A minibinder against glutathione S-transferase from Amylibacter

The binder covers a surface of helices and loops on Amylibacter glutathione S-transferase, where arginines and lysines lie among exposed aromatic side chains. All structures here are computed, and the effect of each change is inferred from those predictions rather than measured.

Target sequence: MPRPILYSFRRCPYAMRARLALEAGGIDVELREIIFRDKAPEFLATSPKGTVPVLVSDNDVLLEESLDIIRWSMEASKAGEILTPDAGSTDKAIALIERMDADFKPHLDKYKYASRYEDVDGIASRSEGSKFIEELEDMLAGQPYLYGQKRSVADIGVAPFVRQFAHVDQDWFYGQDWTNAIKWLDAFKASPEFLRIMKKYPKWVAGDDAIIFPPEID

Starting binder, 94 residues: SLAERLVNKVKGKITVDELLDRLNDFFSENDLMDQGQYFFDEVKKKGLKTFEDIIKLLLKIVEKNKIAFSSEGKKLKKLYKDVFGIDDYDKFVR

In silico complex, binder last:
């Protein structure tokens, strides 16, 4: 039985979502690491957009969106049980992720790379993006995760982007009065699951021995 | 110039390919993915092959992305150390 194939870039927050869902489900994939400098021609032939993550399932279904890979993982494995929130619902958790992608992500992009956009003040974009962080701060009052006492699909869908926002200027972010969001983000960054999916892999070249993800637990 | 001084740290000591590998690692490890993608797209599009042209592009990106490089210069210090072998950023730029 052929394994699914995941085209991934280690530091891409969309690819982190995909890897976290696959890890939660215990779904073994052949991981193909893509780098800036030289995207493998076989990857571009598979997905001409050239963006990661891309999963090719064992049935040759092509999934080119991180949320589609998450949904597939939750349907196909124990990830569905593991990542279901204990408060609220999977549908509400997915809706939060979708609202983040629509409303927060554009401000994050302008903050981290203001020079790409005409008439953009990156600090103003940071202030707009901060409204979403303040919403998360409120959600995390009195609980360790966005939807209760256990990690869910909401946390794995949102935290990689909050990490990216924090890492634009860490001194500034950690200086904000966001005690709950900071605690939640630091717990995410230190979690065994996140550390596992952030293992470094060499650039994939066609003909290499297959690299299996998730890595073995020692 | 700053560009010339940086060129002198690597030209004749490493190859252009090694410089580009170090820059790939720098951008990927320091949460500069968008800037890294732009950098390598420009290197390819313009056929940049010399230390001088590559370092001029790098410095332009640093100048235009001051927020992303942090005002305290932490990412700049890693750039100088990991790519150019410069341990004392403050002395070098003085």
């Amino acid at each position: 039985m052929p394994r699914p194939i995941l085209y991934s870039f280690r530091r891409c927050p969309y690819a982190m979502r995909a890897r976290l869902a696959l890890e939660a489900g215990g779904i073994d994939v052949e991981l193909r690491e893509i780098i800036f400098r030289d995207k493998a021609p076989e990857f571009l032939a598979t997905s001409p957009k050239g963006t990661v993550p891309v999963l090719v399932s064992d049935n040759d279904v092509l999934l080119e969106e991180s949320l589609d890979i998450i949904r597939w993982s939750m349907e196909a494995s124990k990830a569905g049980e593991i990542l279901t929130p204990d408060a609220g619902s999977t549908d509400k958790a997915i809706a939060l992720i979708e609202r983040m992608d629509a409303d927060f992500k554009p401000h994050l992009d302008k903050y981290k790379y203001a020079s790409r956009y005409e008439d953009v003040d990156g600090i103003a974009s940071r202030s707009e993006g901060s409204k979403f962080i303040e919403e998360l701060e409120d959600m995390l009052a009195g609980q360790p995760y966005l939807y209760g006492q256990k990690r869910s699909v909401a946390d794995i869908g949102v935290a990689p982007f909050v990490r990216q926002f924090a890492h634009v200027d860490q001194d500034w972010f950690y200086g904000q009065d966001w005690t709950n969001a900071i605690k939640w983000l630091d717990a995410f960054k230190a979690s065994p699951e996140f550390l596992r999916i952030m293992k470094k892999y060499p650039k994939w070249v066609a003909g290499d021995d297959a690299i299996i993800f998730p890595p073995e637990i020692d | 110039s700053l560009a010339e001084r940086l060129v002198n740290k690597v030209k004749g000591k490493i190859t252009v390919d090694e410089l580009l590998d170090r820059l790939n690692d720098f951008f990927s490890e320091n949460d500069l993915m968008d800037q890294g993608q732009y950098f390598f797209d420009e290197v390819k599009k313009k056929g940049l092959k010399t230390f001088e042209d590559i370092i001029k592009l790098l410095l332009k990106i640093v100048e235009k992305n001051k927020i992303a490089f942090s005002s305290e210069g932490k990412k700049l210090k890693k750039l100088y150390k990991d790519v150019f072998g410069i341990d004392d950023y403050d002395k070098f730029v003085r």

At the outset, binder helix 2 and the following loop face the target's R10, R11, F36 and R37. Helix 3 spans from target F36 to Y113, and a later loop and helix 5 reach toward target I123 and H167. Each round alters the parent sequence, meaning the best design so far. Changed positions always belong to the binder.

Round 1. With K to L at position 64 and A to W at position 68, predicted affinity decreases sharply. In the parent, K64 rests against target S115, and A68 only grazes target K112 and V168. The variant has no reliable placement on the target. Tryptophan may be too bulky for this loop site, but its effect cannot be separated from that of the leucine.

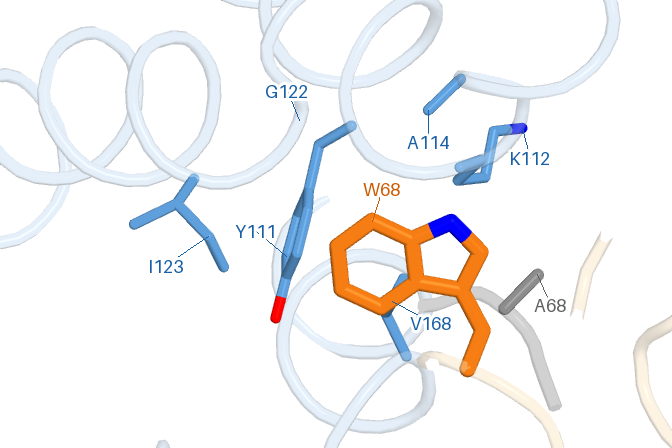
A to W at position 68 near target Y111, K112 and V168, with the old side chain gray, the new one orange and target residues blue. The close-ups each come from a single predicted structure, whose polar contacts are dashed; the description keeps to bonds found in a majority of the models.

Round 2. The variant with E to R at position 29 and N to E at position 65 is predicted to bind far worse. E29 forms salt bridges with target R10, R11 and K200, while N65 lies against target Y113. No dependable complex emerges. Putting an arginine among positive charges is a plausible cause, though the new charge at 65 may contribute.

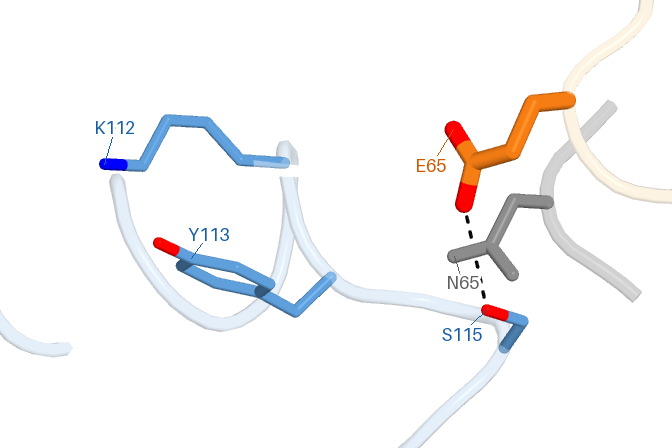
N to E at position 65, with target K112, Y113 and S115.

Round 3. Changing Q to M at position 37 and S to G at position 70 puts the design far ahead in the prediction. Q37 hardly reaches target F36, whereas M37 settles against it, as suits a flexible nonpolar side chain beside an aromatic ring. Position 70 makes little contact as either residue, but binder S71 gains hydrogen bonds to target D169, and binder K75 to the backbone of target V168. Glycine may let the loop adjust, although either change could account for the gain. Both are carried forward.

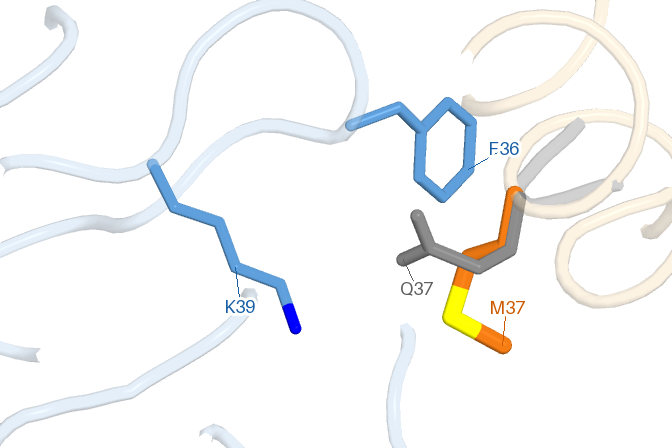
Q to M at position 37, with target F36 and K39.

Round 4. D to N at position 17, together with A to I at position 68, brings a large decrease in predicted affinity. N17 hydrogen-bonds to target R37 but lacks the aspartate's salt bridge. I68 presses on target V168, while binder S71 and K75 lose backbone hydrogen bonds gained in round 3. A larger residue at 68 may displace this part of the binder.

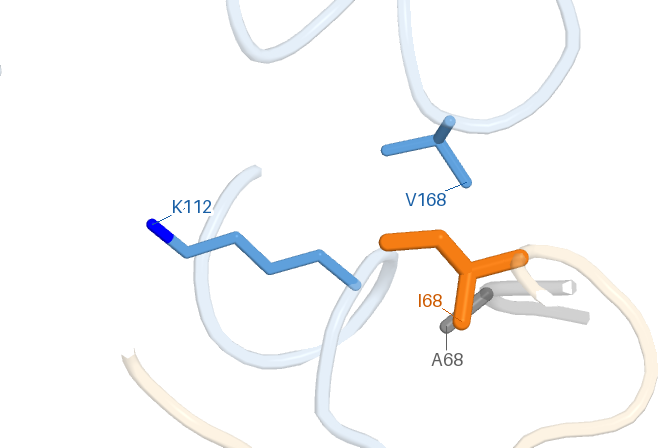
A to I at position 68, with target K112 and V168.

Round 5. The design falls far behind in the prediction with D to F at position 21 and E to I at position 29. D21 pairs with target R37, and E29 with target R10, R11 and K200. The variant's position is uncertain, perhaps because neither hydrophobic replacement can balance those positive charges. As in round 2, a large loss accompanies removal of E29.

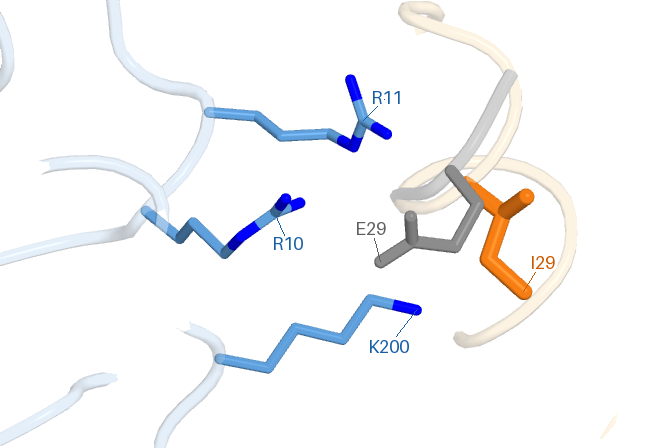
E to I at position 29, with target R10, R11 and K200.

Round 6. With N to Y at position 24 and S to R at position 71, the design is predicted to bind much worse. Y24 trades a hydrogen bond to the backbone of target R37 for contact with target I35, F36 and R37. R71 replaces serine's hydrogen bonds to target D169 with a salt bridge. Both look reasonable, yet binder F27 leaves target F36 and binder K75 loses its bond to target V168. These shifts may outweigh the new contacts.

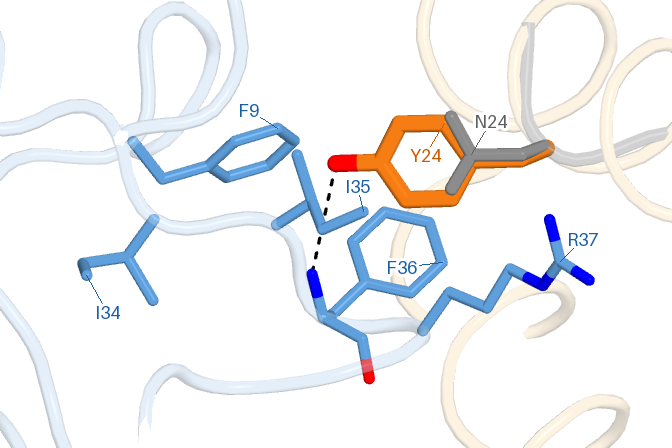
N to Y at position 24, with target F9, I35, F36 and R37.

Round 7. Predicted affinity decreases steeply with G to S at position 36 and F to I at position 40. Binder G36 sits at the edge of target F36, and binder F40 lies against target F36 and R37. The variant cannot be placed with confidence. Serine may crowd the helix, or isoleucine may be a poor substitute for a flat ring.

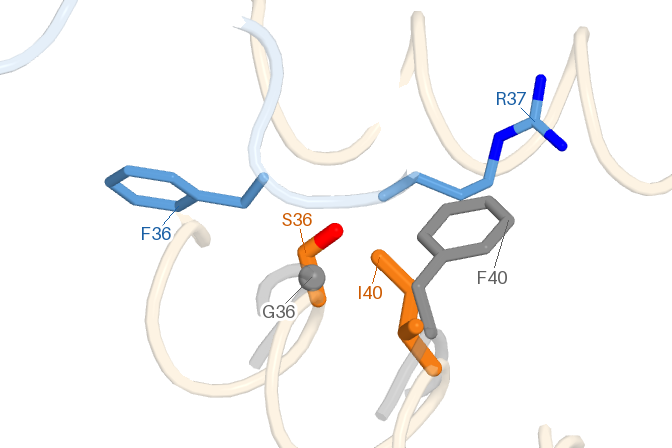
F to I at position 40 and G to S at position 36, with target F36 and R37.

Round 8. Combining D to N at position 17 with M to P at position 33 leaves the design far behind in the prediction. In the parent, D17 pairs with target R37, and M33 nestles among target F9, C12 and F36. The modelled complex is now unreliable. Proline lacks methionine's reach and restricts the backbone, making it a likely, though unisolated, cause.

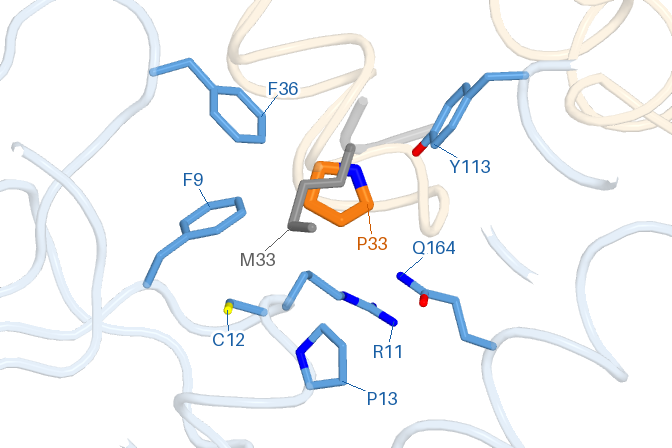
M to P at position 33, with surrounding target residues including F9, C12, P13 and F36.

Round 9. The design with N to F at position 24 and F to Y at position 40 is predicted to bind better. F24 gives up asparagine's hydrogen bond and lies against target F9, I35, F36 and R37, a largely nonpolar patch suited to a ring. Y40 keeps the contacts with target F36 and R37, while binder L20 draws away from R37. The new packing at 24 may explain the gain, but tyrosine made similar contacts in round 6, so the accompanying change may matter too. Both changes enter the parent sequence.

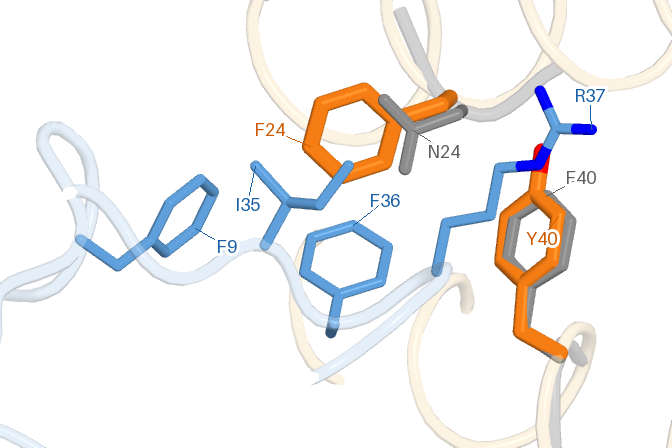
N to F at position 24 and F to Y at position 40, with target F9, I35, F36 and R37.

Round 10. With D to E at position 21 and N to H at position 65, predicted affinity decreases greatly. E21 keeps the charge but loses the salt bridge to target R37. H65 preserves the contact with target Y113 and the hydrogen bond to target S115, and binder D34 moves close to the like-charged target D109. Side-chain length at 21 may therefore matter as well as charge.

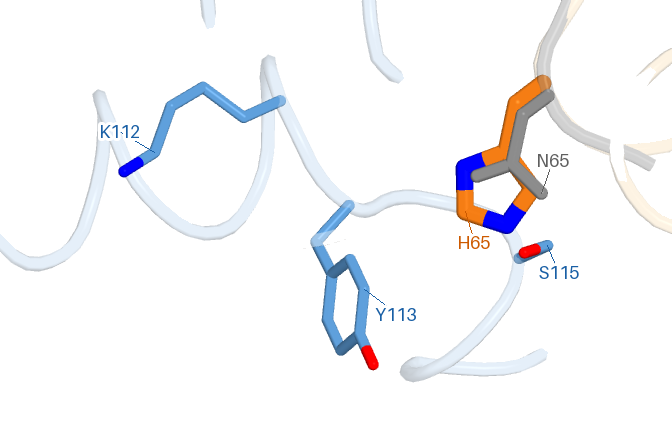
N to H at position 65, with target K112, Y113 and S115.

Round 11. L to F at position 20 plus D to N at position 31 is predicted to bind far worse. L20 only brushes target R37, but D31 forms salt bridges with target R11 and R163 and a hydrogen bond with target H167. No convincing arrangement is found for the variant. Asparagine keeps the shape without the charge, suggesting that the charge matters, although added bulk at 20 could also interfere.

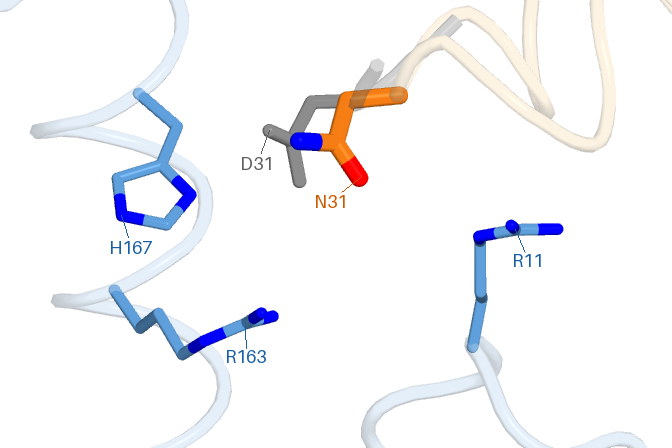
D to N at position 31, with target R11, R163 and H167.

Round 12. The pair F to R at position 24 and S to Q at position 71 comes out far behind in the prediction. The parent has F24 on the patch around target F36 and S71 bonded to target D169, while the variant's contacts are too uncertain to read. Arginine would bring positive charge beside target R37, and glutamine may be too long to reproduce serine's bonds.

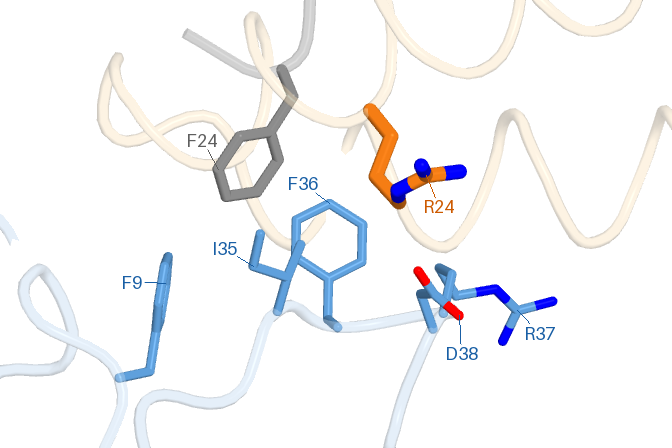
F to R at position 24, with target F9, I35, F36, R37 and D38.

Round 13. Predicted affinity is essentially unchanged by D to S at position 17 and Y to A at position 38. S17 loses the salt bridge to target R37, and position 38 only skims target Y113 before and after. Both original side chains appear dispensable here, which shifts suspicion in rounds 4 and 8 toward the changes at 68 and 33. The parent sequence is retained.

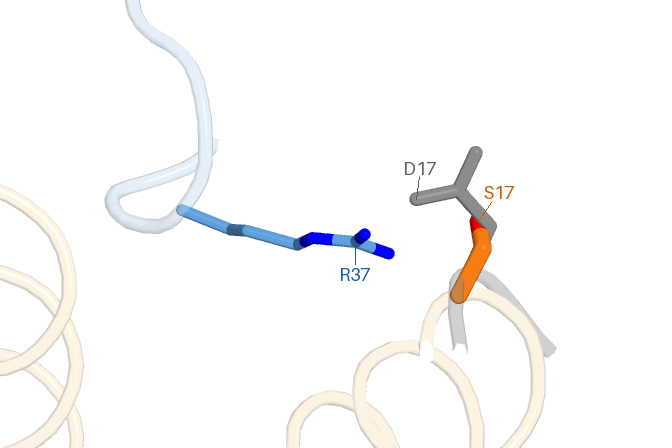
D to S at position 17, with target R37.

Round 14. Changing L to D at position 20 and K to S at position 64 causes a large decrease in predicted affinity. Both original residues make only marginal contact. S64 gains a backbone hydrogen bond to target S115, but D20 finds no lasting partner. Binder F24 slips off target F9 and I35, and binder D17 parts from target R37. L20 may help position helix 2 despite contributing little direct contact.

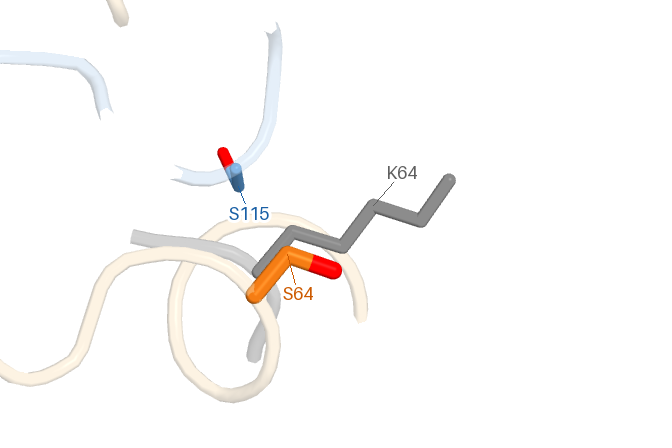
K to S at position 64, with target S115.

Round 15. With F to E at position 24 and I to F at position 67, the design is predicted to bind much worse. In the parent, F24 covers target F9, I35, F36 and R37, and I67 fits against target Y111, G122 and I123. The variant adopts no trustworthy pose. Glutamate probably suits the nonpolar patch poorly despite the nearby arginine, and a ring may not fit at 67.

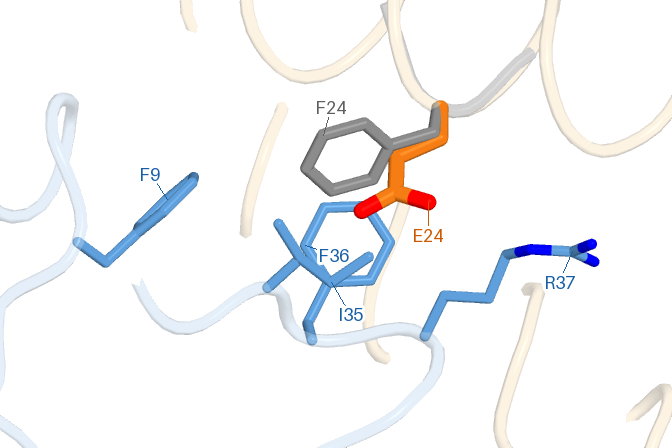
F to E at position 24, with target F9, I35, F36 and R37.

The best design comes from round 9 and carries F24, M37, Y40 and G70. It is predicted to bind far better than the starting binder, with a confidently modelled interface.

Final sequence: SLAERLVNKVKGKITVDELLDRLFDFFSENDLMDQGMYFYDEVKKKGLKTFEDIIKLLLKIVEKNKIAFGSEGKKLKKLYKDVFGIDDYDKFVR

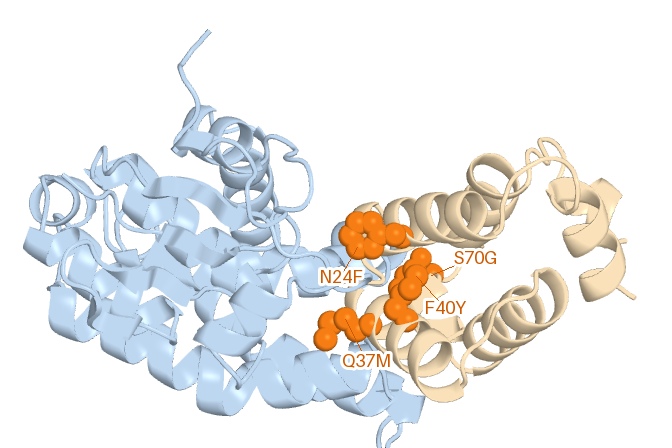
The whole final complex, with the target pale blue, the binder pale orange and side chains that differ from the start as orange spheres.

Because every round pairs changes, preferences at single positions remain inferences. The predictions favor nonpolar and aromatic cover around target F9 and F36, supplied by binder F24, M33, M37 and Y40. They also favor acidic partners for the target's arginines: binder D21 for R37, E29 for R10 and R11, and D31 for R11 and R163. Farther along, the favored design keeps binder D34, Q35 and N65 around target K112 and Y113, the aliphatic I67 against target Y111 and I123, and the small, polar S71 bonded to target D169.

Binder positions 17 and 38 appear to tolerate smaller residues. The predictions argue against removing the acids at 21, 29 or 31, placing charge at 24 or proline at 33, replacing L20, and enlarging residues 36, 67, 68 or 71.